Side-chain edits at the interface between a nanobody and HPr

The target was the bacterial phosphocarrier protein HPr: MRQVRLTLTNAVGLHARPAAVFVQTAARFRSNITVRNLTRGTPPVNAKAILAVLTLGAEHGHEIEIVAEGPDEEEAIATLQALVESRFGEDGG

The starting binder was a nanobody (VHH): QLQLVESGGGLVQAGGSMRLSCAASRNIGLYYMGWHRQAPGKQRELVAKIFFTVPFYADSVKGRFTISRDNTKNTVYLQMNSLKVEDTAVYYCAADDIPSGEEYWGQGTQVTVSS

Predicted complex (target, then binder):
Amino acid sequence: MRQVRLTLTNAVGLHARPAAVFVQTAARFRSNITVRNLTRGTPPVNAKAILAVLTLGAEHGHEIEIVAEGPDEEEAIATLQALVESRFGEDGG
Amino acid sequence: QLQLVESGGGLVQAGGSMRLSCAASRNIGLYYMGWHRQAPGKQRELVAKIFFTVPFYADSVKGRFTISRDNTKNTVYLQMNSLKVEDTAVYYCAADDIPSGEEYWGQGTQVTVSS
Repeated sequence: MRQVRLTLTNAVGLHARPAAVFVQTAARFRSNITVRNLTRGTPPVNAKAILAVLTLGAEHGHEIEIVAEGPDEEEAIATLQALVESRFGEDGG
Repeated sequence: QLQLVESGGGLVQAGGSMRLSCAASRNIGLYYMGWHRQAPGKQRELVAKIFFTVPFYADSVKGRFTISRDNTKNTVYLQMNSLKVEDTAVYYCAADDIPSGEEYWGQGTQVTVSS
């Protein structure tokens, strides 16, 4: 099991295109992946399900926790961390 | 629609160094970029891949090869040090578009390591 806690620094947080890219990236891995909003205190949801991720209400400045468990858990966490830290490939967004 | 052009391959003596380049025809931002190789009679295998600044390496090349990218030139590099004869292969640049799942491949460049 691998996990990371990250602060959302992109403008819209984990909504709209960032949420879609996050879910599509998570879906590339065989591991079970969950995400929760630590700032709002949500339960973890399936990171591979777009509707579930959207329920987190994860906004700019919120802290999230990503947990991966499976054969590619290390790569999954490193990749999703890089995606969040790069602000989902958005320039100033 | 994404085109990848490899360069930098050739003949090198064992223990030597070589740098491969892969120029992409457009922005590589959300692409998982990587290098694969195929030796004669063997299956194509992953050598290294990179997403943003985070690299991943096959065990056989760790500590000897370095992958990097220059987003301003849409180019990915593979620096190969301490080359061994078993590194002889055709090296292919690959791009994996994360949102769409589409894969793109270059035509390959031959690397030959002589003893």

Residues are numbered sequentially along each chain, without an antibody numbering scheme. The site on HPr was mostly helical, spanning R17 to R28 and E75 to S86, with loop residues F29, F88 and G89 alongside. The nanobody met it with all three binding loops, chiefly through L30 and Y32 in CDR1, K49, F51, F52 and F56 in CDR2, and D96 and I98 in CDR3. Each mutant was made by editing the best nanobody so far, called the working design. All structures and outcomes, however plausible, were computed rather than measured.

1. K49R/F51I changed two CDR2 residues: K49 formed a salt bridge with HPr E75, and F51 lay against HPr T79 and L83. In the model, the pair appeared to leave the nanobody far worse at binding. No reliable pose emerged. Arginine kept the charge and isoleucine the hydrophobicity, so shape may have mattered at one or both positions.

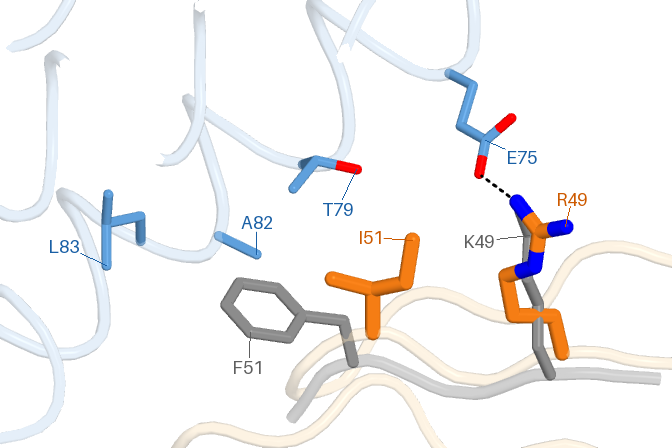
K49R/F51I beside HPr E75, T79 and L83, with old side chains in gray, new ones in orange and target residues in blue. Only one of the repeated predictions is pictured each time, with dashes for its possible hydrogen bonds; the text goes by what most predictions agree on, which may be fewer bonds.

2. F56D/P99N replaced a CDR2 ring that rested on HPr E75 and a CDR3 proline that grazed HPr Q24. The prediction amounted to a large setback, and the mutant could not be placed with confidence. An aspartate near HPr E75 would exchange packing for charge repulsion, a plausible cause, although P99N may have contributed.

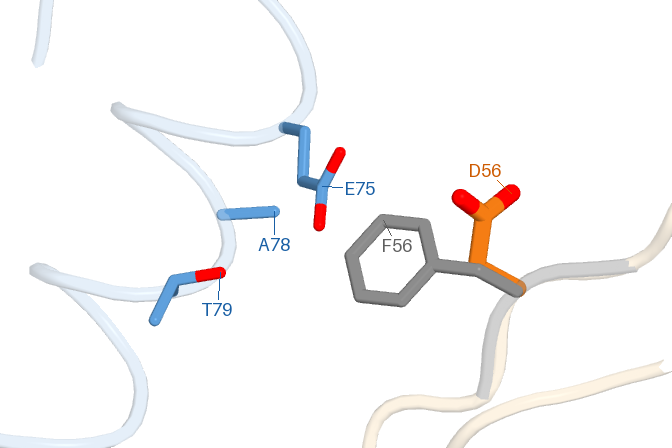
F56D, overlaid on the earlier design's pose, near HPr E75, A78 and T79.

3. F51W/F56L enlarged the ring against HPr T79 and L83 and removed the one against HPr E75. The computed consequence for complex formation was a large loss. With no dependable pose, crowding by tryptophan and poorer coverage by leucine both remained conjectures.

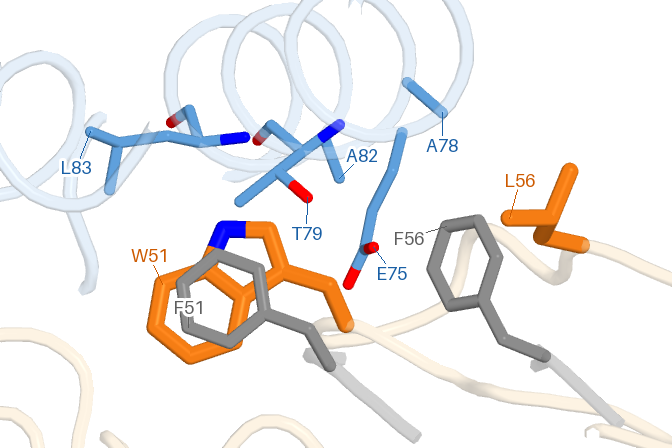
F51W/F56L with HPr E75, A78, T79, A82 and L83.

4. D97N/P99Y altered CDR3 residues that only brushed HPr R28 and Q24, respectively. The modelled mutant looked like neither a better nor a worse binder than the working design, which was retained. N97 made a backbone hydrogen bond to HPr R28, while Y99 hydrogen-bonded to HPr R17 and packed against V21. Binder L30 lost its own contact with that valine, so the gains may have been offset.

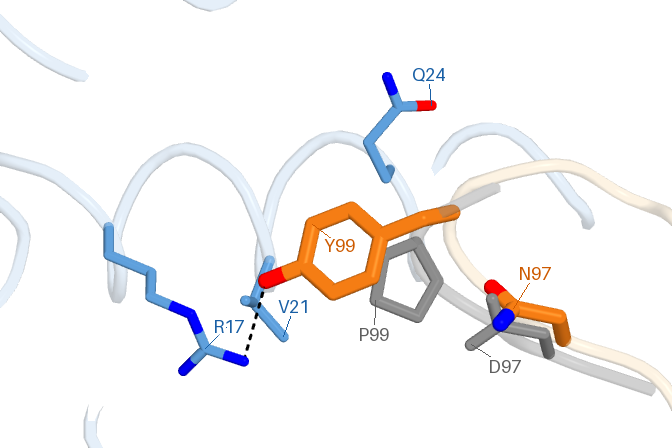
D97N/P99Y with HPr R17, V21 and Q24.

5. F52H/D96F changed the CDR2 ring that covered HPr A82, L83, S86 and G89, and the aspartate that formed a salt bridge with HPr R28. Carrying both edits, the nanobody was predicted to be a much weaker binder than the working design. Its placement was uncertain. Histidine is smaller and more polar than phenylalanine, and F96 could not form the salt bridge; either change might have sufficed.

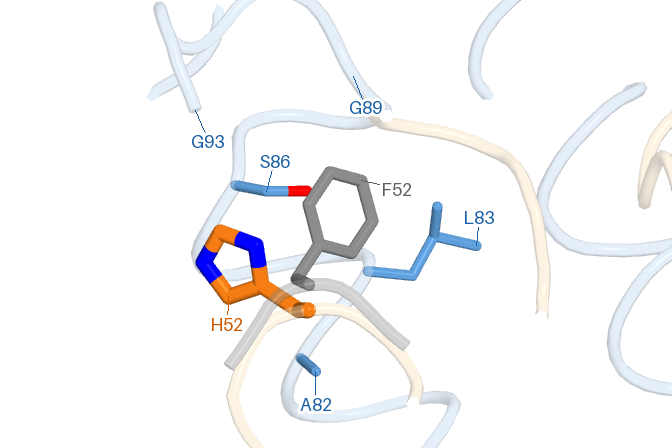
F52H with HPr A82, L83, S86 and G89.

6. V54I/F56Y added a carbon to a CDR2 valine at the fringe of HPr A78 and A82, and a hydroxyl to the ring on HPr E75. The expected effect on affinity was detrimental. No trustworthy pose was available to explain it, though this part of the interface may have had little spare room.

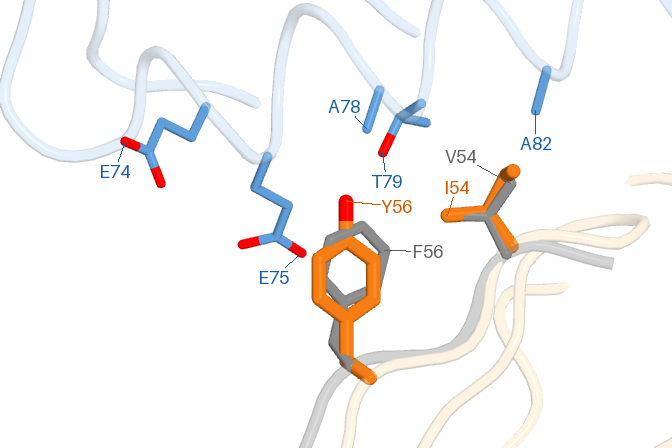
V54I/F56Y with HPr E75, A78, T79 and A82.

7. Y32F/I98V removed the hydroxyl from a CDR1 tyrosine hydrogen-bonded to HPr E75 and T79, and shortened a CDR3 residue lying on HPr T25. In the model, these edits appeared to leave the nanobody better at binding, and the mutant became the working design. F32 packed against HPr T79, while V98 kept the contact with HPr T25 and added a backbone hydrogen bond to R28. The tyrosine's bonds may not have repaid the cost of taking its hydroxyl out of water, or valine may have let CDR3 settle more closely. Neither edit was tested alone.

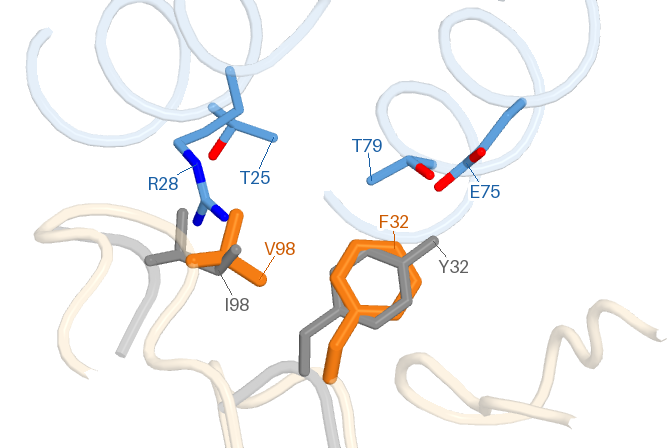
Y32F/I98V with HPr T25, R28, E75 and T79.

8. L30F/P99F put rings in place of a CDR1 leucine resting on HPr V21 and the proline that skimmed HPr V21 and Q24. In summary, the prediction was a large setback. F30 reached HPr R17 as well as V21, and F99 packed against HPr V21 and Q24, but binder F52 lost HPr A82. The added bulk may have shifted the nanobody at the expense of CDR2.

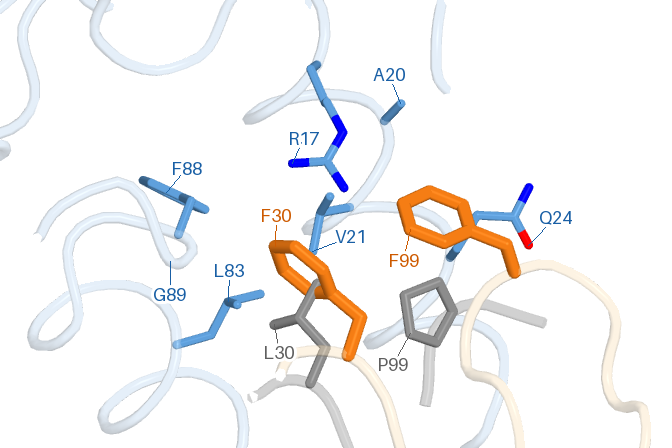
L30F/P99F with HPr R17, V21, Q24 and neighbouring residues.

9. F52N/V98E replaced the ring over HPr A82, L83, S86 and G89, and the valine that met HPr T25 and bonded through the backbone to R28. For complex formation, the computed result was a large loss, with no credible pose. Glutamate might have paired with HPr R28, but any such benefit was probably outweighed by placing polar groups where nonpolar ones had packed.

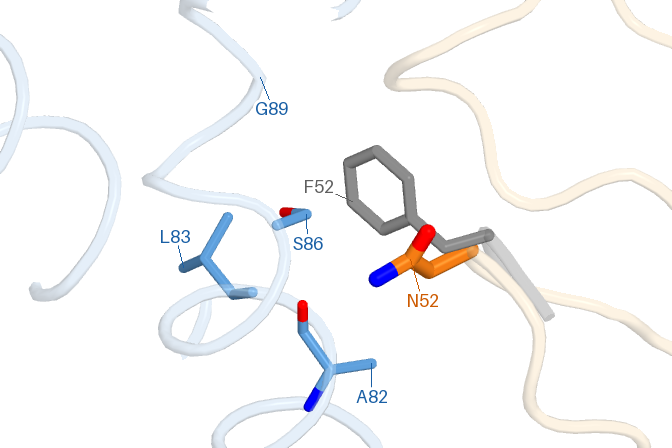
F52N, overlaid on the earlier design's pose, near HPr A82, L83, S86 and G89.

10. V54A/P99L trimmed the valine, which by now lay against HPr A82, and replaced the proline at the edge of HPr V21 and Q24. The modelled mutant looked like a better binder than the working design and took its place. A54 met HPr A78, L99 packed against HPr V21 and Q24, and binder V98 also gained HPr Q24. Leucine plausibly filled space that proline had left open, while alanine may have eased the fit against the helix.

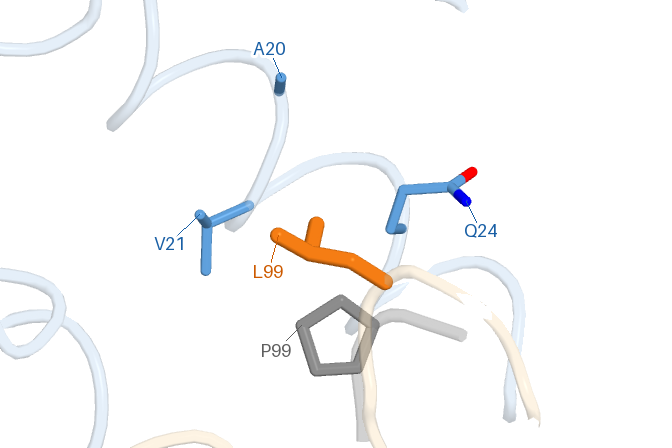
P99L with HPr A20, V21 and Q24.

11. F52V/T53F moved an aromatic ring one place along CDR2. F52 had covered HPr A82, L83, S86 and G89, whereas T53 scarcely reached HPr A82. With these edits, the nanobody was predicted to be a weaker binder than the working design. V52 touched HPr A82, S86 and G93, F53 lay on HPr A82 and E85, and binder L30 gained HPr G89. These contacts apparently did not make up for the ring's packing against HPr L83 and G89.

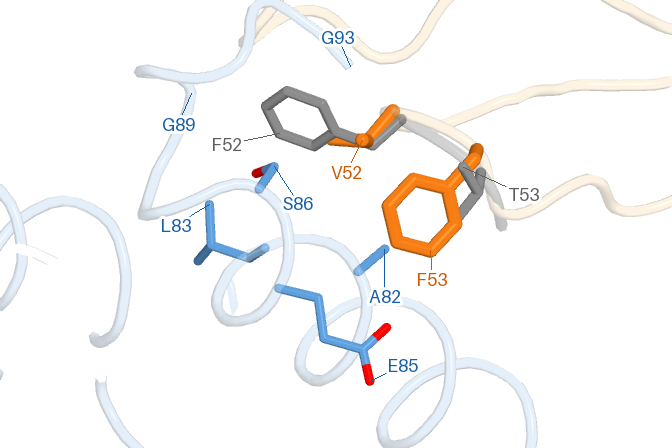
F52V/T53F with HPr A82, L83, E85, S86, G89 and G93.

12. F52N/T53L exchanged the same broadly packed ring for an amide, and the threonine near HPr A82 for leucine. The expected effect on affinity was strongly detrimental. N52 hydrogen-bonded to HPr S86 and the backbone of A82, L53 still only grazed HPr A82, and binder F32 gained HPr F29. Hydrogen bonds, which water can also supply, seemed a poor substitute for burying a ring.

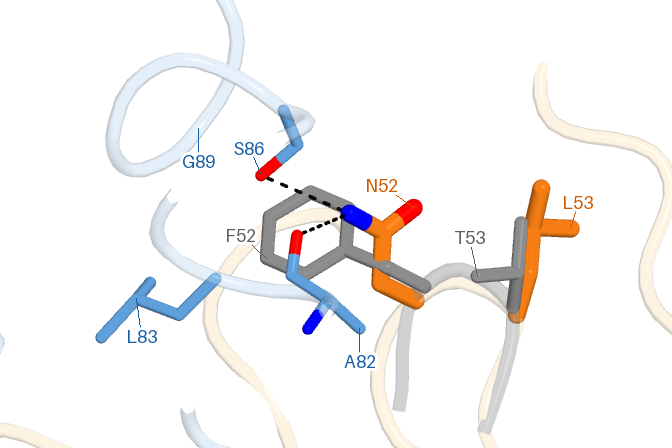
F52N/T53L with HPr A82, L83, S86 and G89.

13. L30F/A54V enlarged the leucine on HPr V21 and restored valine where alanine met HPr A78. In the model, this appeared to leave the nanobody far worse at binding. F30 spread over HPr R17, V21 and F88, and V54 returned to HPr A82. Binder F52 again lost HPr A82, as in mutant 8. The recurrence suggested that a ring at position 30 disturbed CDR2, although the reversal at 54 may have shared the blame.

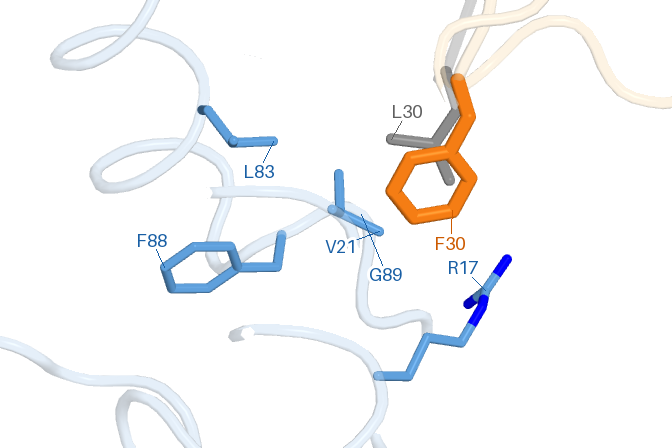
L30F with HPr R17, V21, L83, F88 and G89.

14. G29N/E103V changed a CDR1 glycine and a CDR3 glutamate, neither in lasting contact with HPr. Overall, the prediction was an improvement, and both edits entered the working design. N29 only brushed HPr G89, and V103 made no persistent contact, so the contacts did not explain the gain.

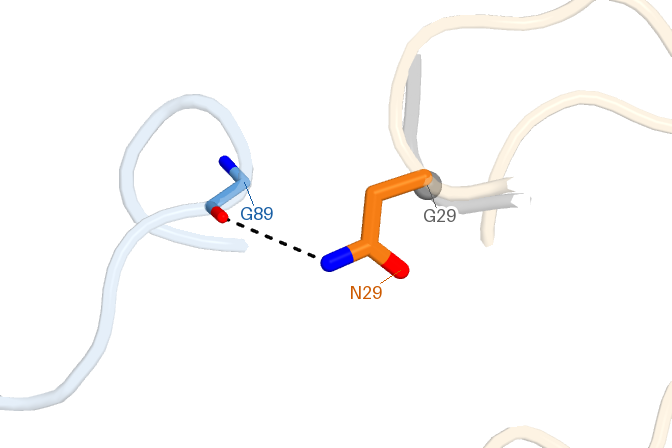
G29N with HPr G89.

15. L30S/F52V shrank both the leucine on HPr V21 and the ring over HPr A82, L83, S86 and G89. The computed consequence for complex formation was a large loss. S30 hardly reached HPr R17, and V52 retained only HPr S86. Binder L99 traded HPr Q24 for A20, and binder F56 lost a contact with HPr A78. Removing this much nonpolar surface probably loosened the wider interface.

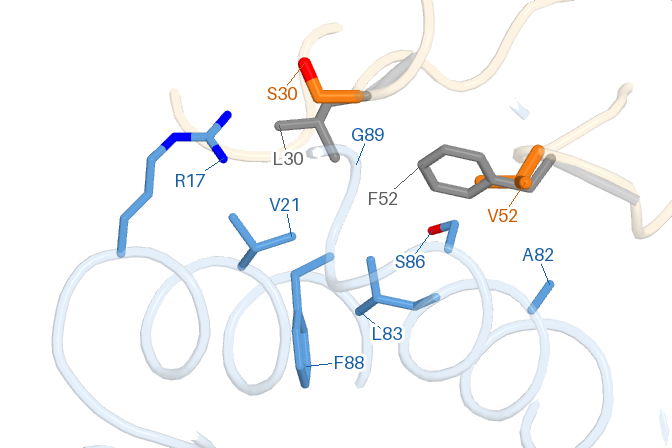
L30S/F52V with HPr R17, V21, A82, L83 and S86.

16. K49D/V98Y reversed the charge paired with HPr E75 and enlarged the valine against HPr Q24 and T25. As modelled, the mutant looked like a much worse binder than the working design. It had no well-defined pose. Repulsion between binder D49 and HPr E75 was a likely cause, possibly compounded by crowding from tyrosine.

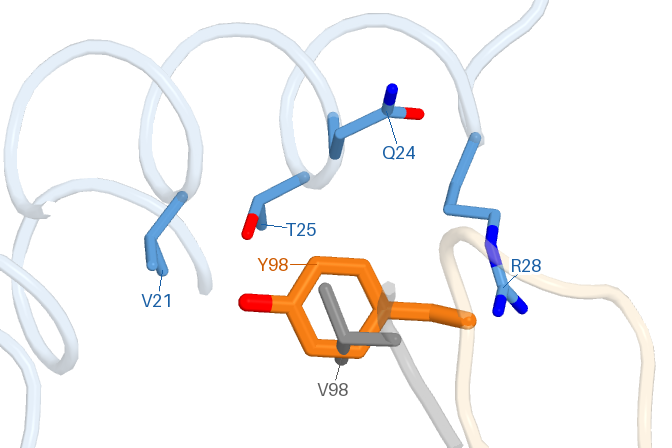
V98Y, overlaid on the earlier design's pose, near HPr V21, Q24, T25 and R28.

17. F51R/F52W changed the adjacent CDR2 rings, the first now against HPr T25, T79 and L83, the second against HPr A82, L83, S86 and G89. Carrying this pair, the nanobody was predicted to bind far more weakly than the working design. No convincing pose was found. Arginine would bring a charge into a largely nonpolar contact, and tryptophan may have been too large for its place.

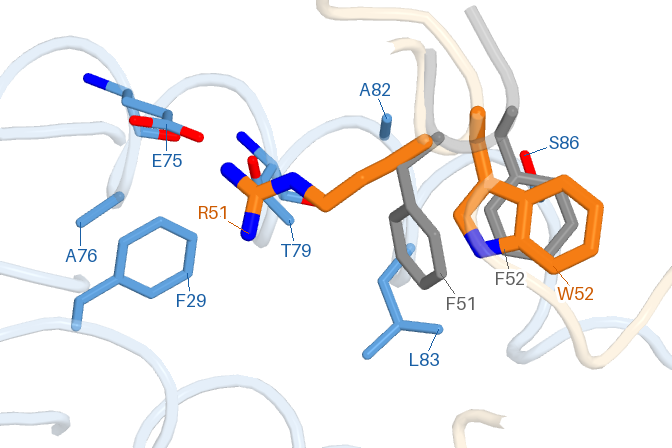
F51R/F52W, overlaid on the earlier design's pose, near HPr F29, E75, T79, A82, L83 and S86.

The best design overall was mutant 14, which carried G29N/Y32F/V54A/I98V/P99L/E103V. It had a confidently modelled interface and was predicted to bind far better than the starting nanobody. Its sequence was: QLQLVESGGGLVQAGGSMRLSCAASRNINLYFMGWHRQAPGKQRELVAKIFFTAPFYADSVKGRFTISRDNTKNTVYLQMNSLKVEDTAVYYCAADDVLSGEVYWGQGTQVTVSS

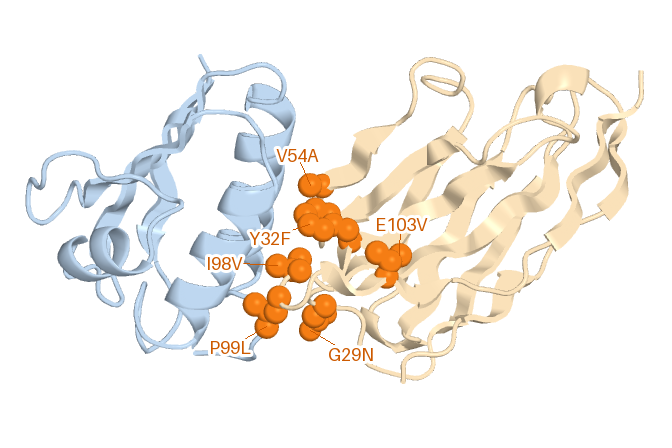
The final complex, with HPr in pale blue, the nanobody in pale orange and side chains that differ from the start as orange spheres.

Because the edits came in pairs, preferences at single positions remained inferences. The predictions favored a nonpolar core in which binder F51 lay on HPr T25, T79 and L83, and binder F52 covered HPr A82, L83, S86 and G89. Phenylalanine also suited binder position 32, against HPr R28 and T79, and position 56, against HPr E75 and A78. Complementary charges accompanied this core, with binder K49 paired to HPr E75 and binder D96 to HPr R28, which also formed a backbone hydrogen bond with binder D97. Elsewhere, aliphatic binder residues of modest size were favored: L30 on HPr V21, L99 on HPr V21 and Q24, V98 on HPr Q24 and T25, and A54 on HPr A78.

The predictions disfavored every mutant that replaced binder K49, F51, F52, F56 or D96, even conservatively. They also disfavored those with phenylalanine or serine at binder position 30, or glutamate or tyrosine at 98. Extra contacts and hydrogen bonds brought no predicted benefit when they came at the expense of the packing around binder F52.